The target is the Fur-regulated basic protein FbpA from Bacillaceae.

Target sequence: MDIFDEHAKVLKKLFDNKKAQKEIIEKMGNGINSELENQLQTLKKEYCVLSKLERTYDDRYEFN

Starting nanobody, numbered sequentially like the target: QVKLEESGGGLVQAGGSLRLSCAASGRTFSRLNLGWFRQTPGKERELVAAIFWKNGFTHYADSVKGRFTISRDNAKSTVYLQMNSLKPEDTAVYYCAAHDSESGAAYWGPGTQVTVSS

Predicted complex (target, then binder):
């Protein structure tokens, strides 16, 4: 799997994660729900890890 | 922050062509990684095409290679998806997506329906 395919897969995961976060926020609305809050925090932690990984690709492209 | 709005969806016959547009407003468009996704009911979203900000390289799903082309116009803050030789299997809601590598922010458009009739 080449570096461009890897980068695209990481981008897909970031986009899917953000959409999932939005869906959870909409389900909570103005209410408090500890299960949904836990799910949201798990997604945010994953997003942070993926974002750090995504940043590593820009330095790996030899034509730049 | 970035707001995205797709246009150009609709009904088209198999073998036909359609061009989707996604206008972006907000932060500097030229620094965004941009993508088009599609989704049919009951299936996972598929990354159809991406264009990377730093090097301009493109990525396509195997199912659309040779038929679809992603492009960007930084002056108009718009990303495009040219879809040729459309098949009924291309029927889906198509979403524009943008990612800012510097901030880590990601944005989705509301989506546009594309329906390909046989």
């Amino acid at each position: 799997m080449d570096i461009f395919d890897e980068h695209a897969k990481v981008l897909k995961k970031l986009f899917d994660n953000k959409k999932a976060q939005k869906e959870i926020i909409e389900k909570m609305g103005n209410g408090i729900n500890s299960e949904l809050e836990n799910q949201l925090q798990t997604l945010k932690k994953e997003y942070c890890v993926l974002s750090k990984l995504e940043r590593t690709y820009d330095d790996r492209y030899e034509f730049n | 922050q970035v707001k995205l709005e797709e246009s150009g969806g609709g009904l088209v016959q198999a073998g036909g062509s359609l061009r989707l547009s996604c206008a972006a407003s907000g932060r500097t468009f030229s620094r965004l990684n941009l993508g088009w996704f599609r989704q049919t009911p009951g299936k996972e979203r598929e990354l159809v095409a991406a264009i990377f900000w730093k090097n301009g390289f493109t990525h396509y799903a195997d199912s659309v290679k040779g038929r679809f082309t992603i492009s960007r116009d930084n002056a108009k803050s718009t990303v495009y998806l040219q879809m040729n030789s459309l098949k009924p299997e291309d029927t889906a809601v198509y979403y524009c997506a943008a990612h800012d590598s510097e901030s880590g922010a990601a944005y989705w458009g509301p989506g546009t329906q594309v329906t390909v009739s046989s």

All structures and outcomes here are computed predictions, and none is measured in an assay.

## Mutant 1: N55R and A97Q

The binder's N55, in CDR2, rests against target Y61 and F63, and its A97, in CDR3, against target F15. Introducing N55R and A97Q gives looser predicted binding than the starting design. The mutant cannot be placed reliably on the target, and either longer side chain could be responsible.

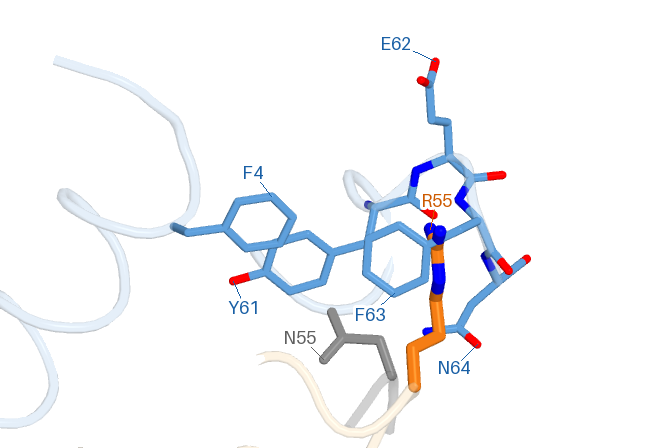
N55R, overlaid on the earlier pose near target Y61 and F63, with the old side chain gray, the new one orange and target residues blue. These views use one predicted model apiece and draw its polar contacts as dashes; the discussion ignores those that don't recur across predictions.

## Mutant 2: N33Y and F57L

N33, in CDR1, touches target L11 and hydrogen-bonds to target E54, while F57, in CDR2, meets target F4. With N33Y and F57L in place, the binder underperforms the starting design in prediction. Its position is again uncertain, so contacts cannot explain the loss.

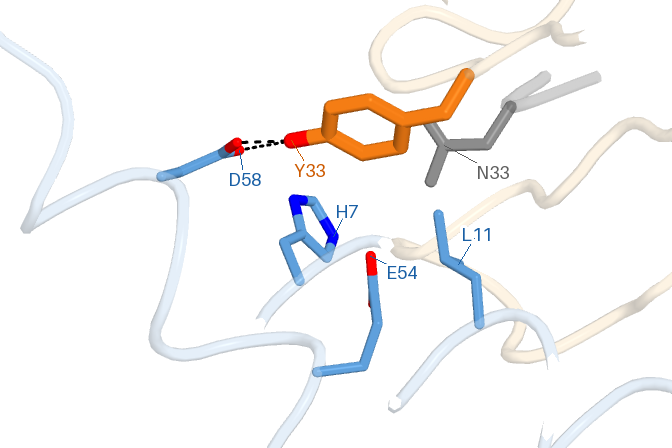
N33Y near target H7, L11 and E54.

## Mutant 3: H99Y

H99, in CDR3, lies against target L11, L14, F15 and E54. The H99Y variant is predicted to bind more avidly than the starting design and becomes the current lead. Tyrosine keeps the same neighbours, and its larger ring probably fills this mostly hydrophobic patch better.

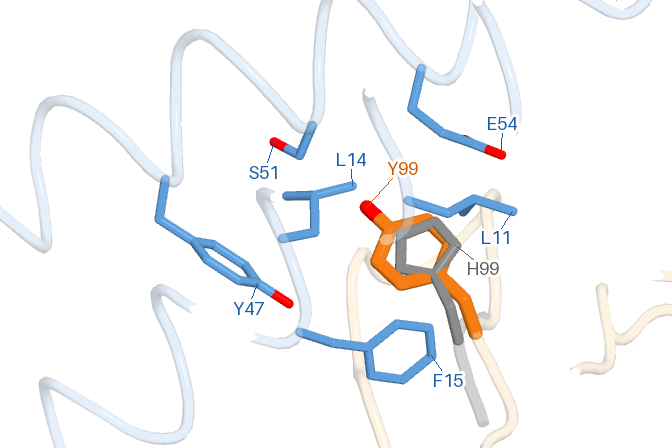
H99Y among target L11, L14, F15 and E54.

## Mutant 4: F57Y and H59W

F57 contacts target F4, and nearby H59 touches target D5 and A8, hydrogen-bonding to D5. Introducing F57Y and H59W gives much tighter predicted binding, and both are carried forward. These contacts persist, while the binder's R45 gains a salt bridge to target D16 and its L47 reaches target K12. Tryptophan may cover more of the helix while still donating a hydrogen bond, but neither mutation is tested alone.

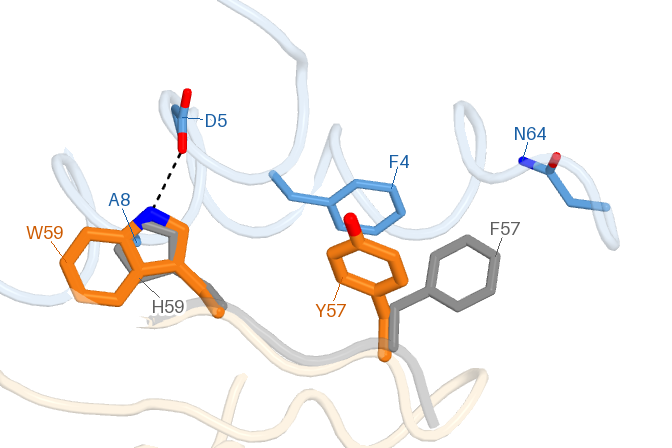
H59W and F57Y beside target F4, D5 and A8.

## Mutant 5: G56N and W59H

G56, in CDR2, has no consistent partner, whereas W59 engages target D5 and A8. With G56N and W59H in place, the binder is predicted to underperform the current lead. N56 finds no lasting contact, and histidine keeps tryptophan's partners. The cost may lie in the smaller ring or in losing glycine's backbone freedom.

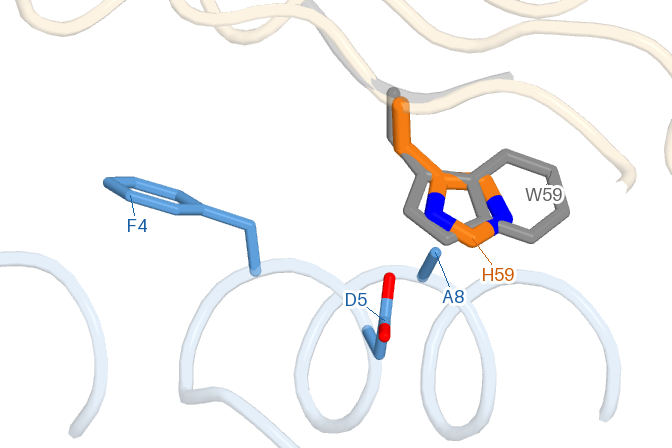
W59H beside target F4, D5 and A8.

## Mutant 6: Y57P and W59H

Y57 leans on target F4, and W59 on target D5 and A8. The variant with Y57P and W59H is expected to bind about as well as the current lead, which is retained. Both replacements preserve those contacts. Tryptophan therefore seems dispensable in this pairing, which casts some suspicion on G56N in the previous mutant.

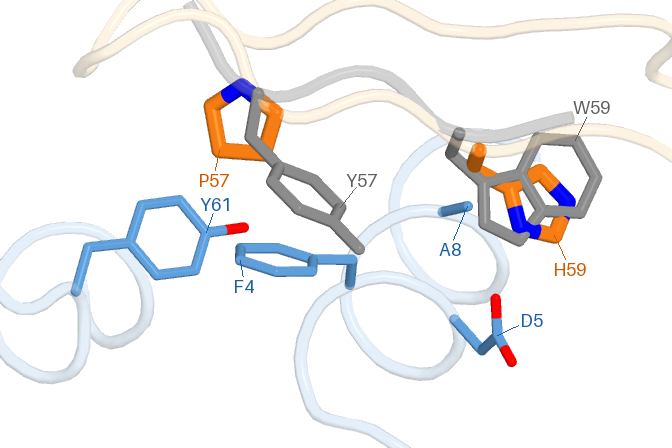
W59H and Y57P near target F4, D5, A8 and Y61.

## Mutant 7: K54Y and S101T

The binder's K54, in CDR2, touches target D58, and its S101, in CDR3, hydrogen-bonds to target E54. Introducing K54Y and S101T loosens predicted binding. Tyrosine shifts to target Y61 and E62, hydrogen-bonding to E62, while threonine keeps serine's bond and adds contact with target R55. Losing a positive charge beside acidic residues may outweigh these gains, though threonine could also contribute.

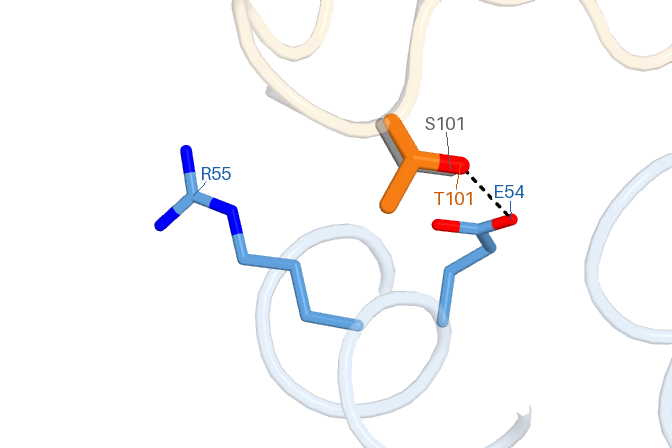
S101T beside target E54 and R55.

## Mutant 8: A106L

A106, in CDR3, sits against target F15 and K18. With A106L in place, the binder is predicted to underperform the current lead. Leucine additionally reaches target L14 and Y47, but contacts loosen elsewhere, including the salt bridge from binder R45 to target D16. The extra bulk may push the binder slightly out of position.

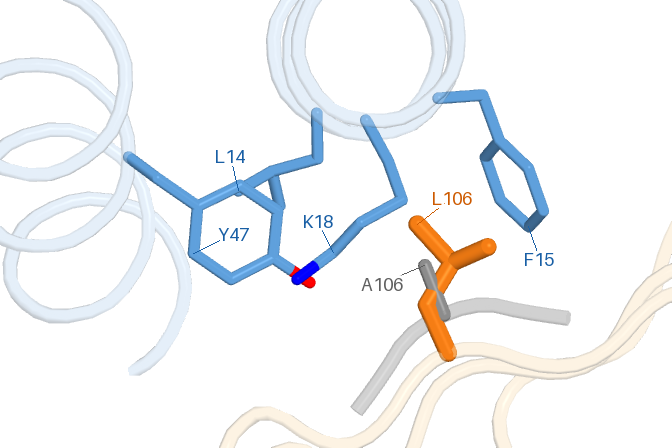
A106L among target L14, F15, K18 and Y47.

## Mutant 9: F52Q

F52, in CDR2, spans target F4, H7, A8 and L11. The F52Q variant is predicted to bind far less avidly than the current lead. Glutamine retains only H7, to which it hydrogen-bonds, and the binder's R45 and W108 also lose contacts. One polar bond apparently cannot replace an aromatic ring covering a largely nonpolar helix face.

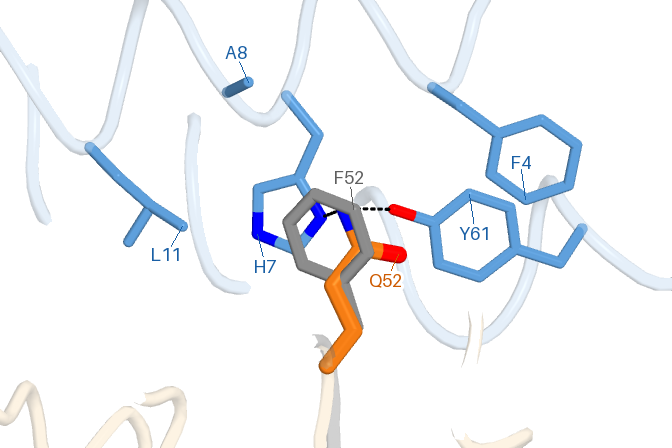
F52Q near target F4, H7, A8 and L11.

## Mutant 10: K54V and S101G

The binder's K54 contacts target D58, and its S101 bonds to target E54. Introducing K54V and S101G gives looser predicted binding. Valine touches target D58 and Y61, while glycine offers only a backbone hydrogen bond to target R55. The missing charge, the missing hydroxyl or both could account for the decline.

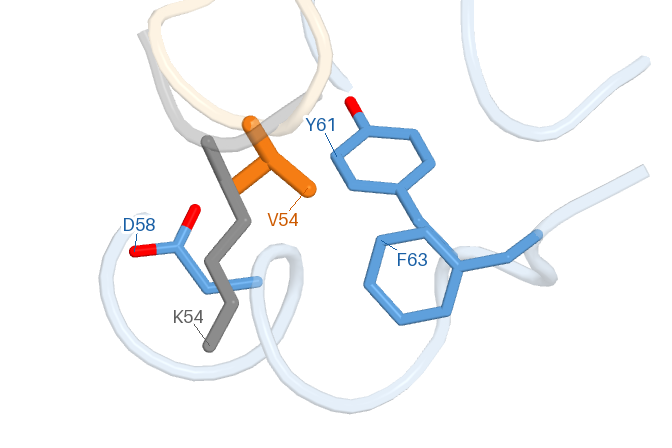
K54V near target D58, Y61 and F63.

## Mutant 11: A105D

A105, in CDR3, only grazes target Y47. With A105D in place, the binder matches the current lead in prediction, and the mutation is not kept. Aspartate is equally peripheral, so its charge probably faces solvent.

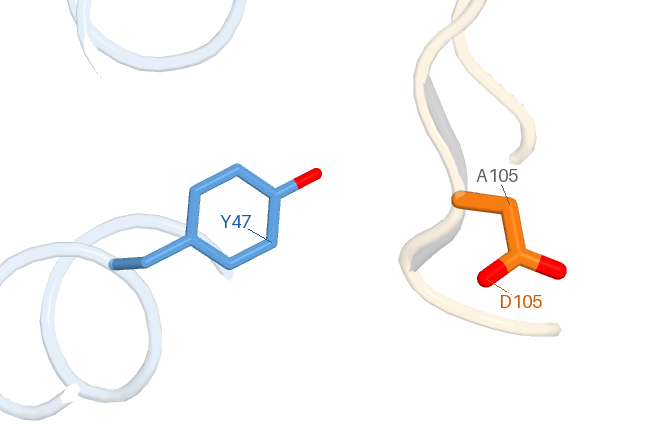
A105D near target Y47.

## Mutant 12: Y107V

Y107, in CDR3, makes only marginal contact with target F15. The Y107V variant is expected to bind less avidly than the current lead. Valine is just as remote, and binder R45 loses its salt bridge to target D16. Local contacts do not explain the result, although tyrosine may support the loop's shape.

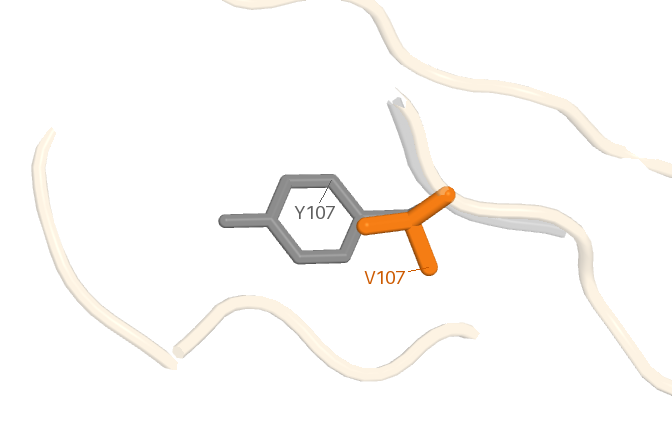
Y107V, with no target residue close enough to draw.

## Mutant 13: S101R

S101 hydrogen-bonds to target E54. Introducing S101R loosens predicted binding. Arginine gives up that bond and forms a salt bridge with target D58 instead. The short-range bond from a compact residue seems more valuable here than a charge on a long, flexible side chain.

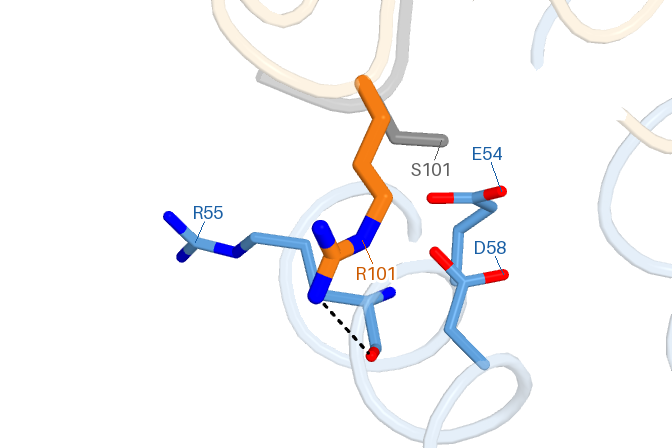
S101R near target E54, R55 and D58.

## Mutant 14: N33D

N33 touches target L11 and hydrogen-bonds to target E54. With N33D in place, the binder is predicted to underperform the current lead. Aspartate keeps the L11 contact but loses the bond and sets a negative charge beside E54. Since the shape hardly changes, the loss probably reflects replacing a donor with a repelling group.

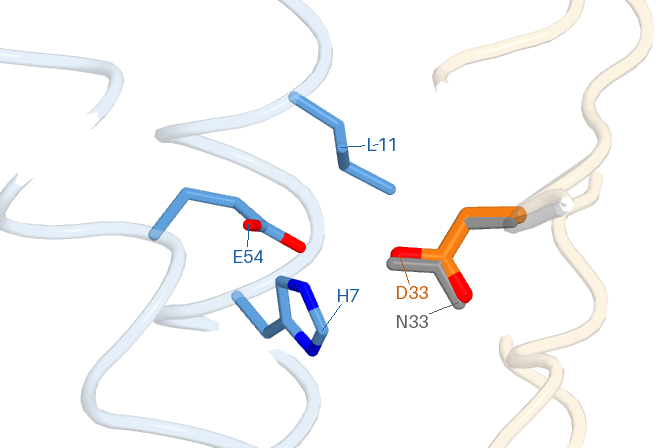
N33D beside target H7, L11 and E54.

## Mutant 15: W53K

W53, in CDR2, lies against target D58 and hydrogen-bonds to it. The W53K variant is predicted to bind more avidly and becomes the current lead. Lysine forms a salt bridge with D58, and the binder's K54 and Y57 both gain contact with target Y61. A slim, positive side chain probably suits this acidic surface and lets the loop settle closer.

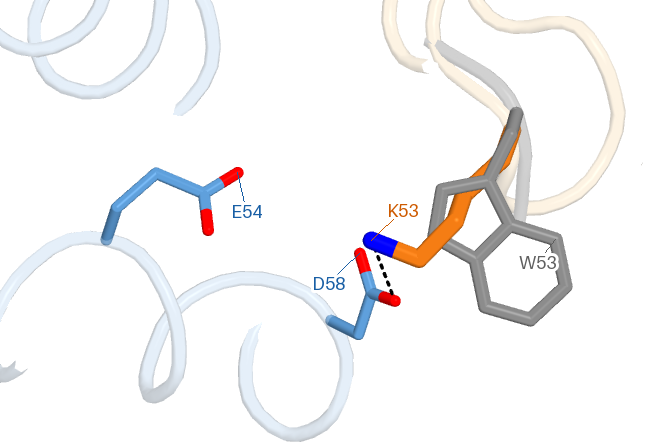
W53K near target E54 and D58.

## Mutant 16: N33V

N33 still contacts target L11 and bonds to target E54. Introducing N33V gives much looser predicted binding. Valine touches L11 but cannot hydrogen-bond through its side chain, and the binder's L47 and K54 each lose a contact. As with aspartate, leaving target E54 without this donor appears costly.

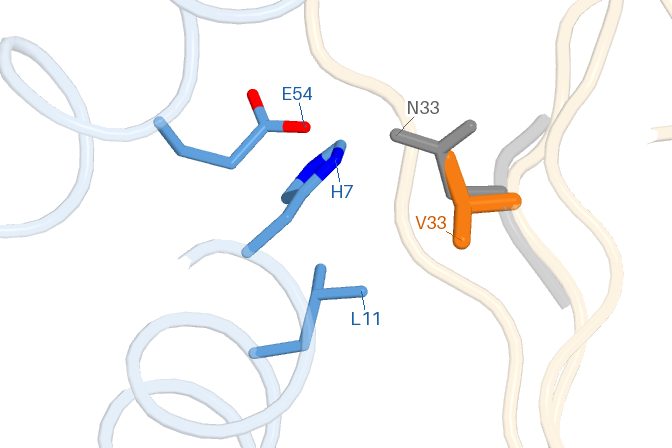
N33V beside target H7, L11 and E54.

## Mutant 17: K54Y and N55S

The binder's K54 now touches target D58 and Y61 and forms a salt bridge with target E62, while its N55 has no stable partner. With K54Y and N55S in place, the binder is predicted to fall far below the current lead. Tyrosine only brushes D58, serine finds no regular contact, and binder Y57 loses target Y61. The lost salt bridge is a plausible cause, although lysine is never replaced alone.

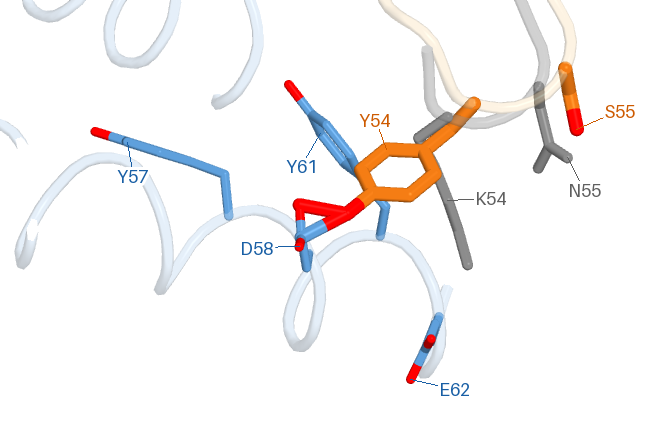
K54Y and N55S near target D58, Y61 and E62.

## Mutant 18: S101P

S101 bonds to target E54 and, through the backbone, to target R55. The S101P variant is predicted to bind less avidly than the current lead. Proline preserves the backbone bond but merely touches E54. The loss probably reflects the absent hydrogen bond, perhaps with added strain in the loop.

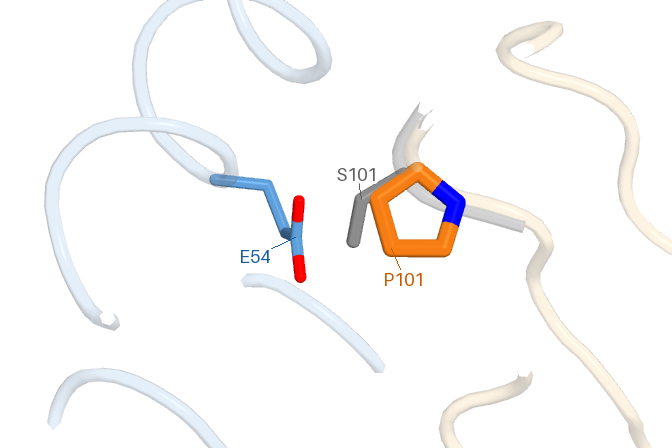
S101P beside target E54.

## Mutant 19: Y99W

Y99 contacts target L11, L14, F15 and E54. Introducing Y99W loosens predicted binding. Tryptophan keeps the hydrophobic partners and hydrogen-bonds to the L11 backbone, but it leaves E54, and binder A106 loses target F15. The double ring may exceed the space that tyrosine fills well.

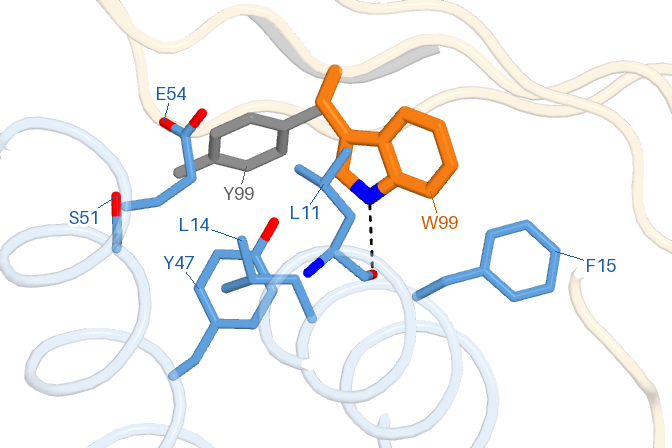
Y99W among target L11, L14, F15 and E54.

## What the predictions favor

The best design carries W53K, F57Y, H59W and H99Y. It has a confidently modelled interface and is predicted to bind far better than the starting nanobody.

Final sequence: QVKLEESGGGLVQAGGSLRLSCAASGRTFSRLNLGWFRQTPGKERELVAAIFKKNGYTWYADSVKGRFTISRDNAKSTVYLQMNSLKPEDTAVYYCAAYDSESGAAYWGPGTQVTVSS

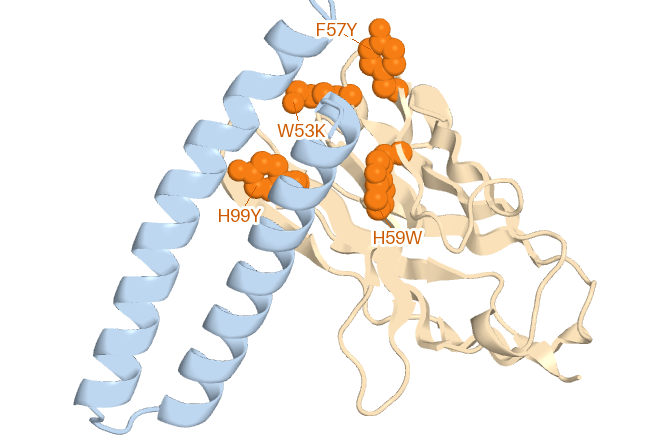
The final complex, with the target pale blue, the binder pale orange and the changed side chains as orange spheres.

Along the helix from target F4 to F15, the predictions favor aromatic cover: phenylalanine at binder position 52 and tyrosine, rather than histidine or tryptophan, at 99. Y57 and W59 help as a pair, although proline with histidine performs similarly. The framework residues F37, L47 and W108 extend this surface but remain untested.

At the acidic patch, the predictions favor the binder's N33 and S101 as compact hydrogen-bonding partners for target E54. They also favor lysine at binder position 53 opposite target D58 and, less certainly, at 54 opposite target E62.

The changes to avoid are a negative or nonpolar side chain at binder position 33, a polar replacement for F52, extra bulk at 106, and loss of S101 or Y107. Added contacts alone are a poor guide, since several mutants gain them and still weaken in prediction.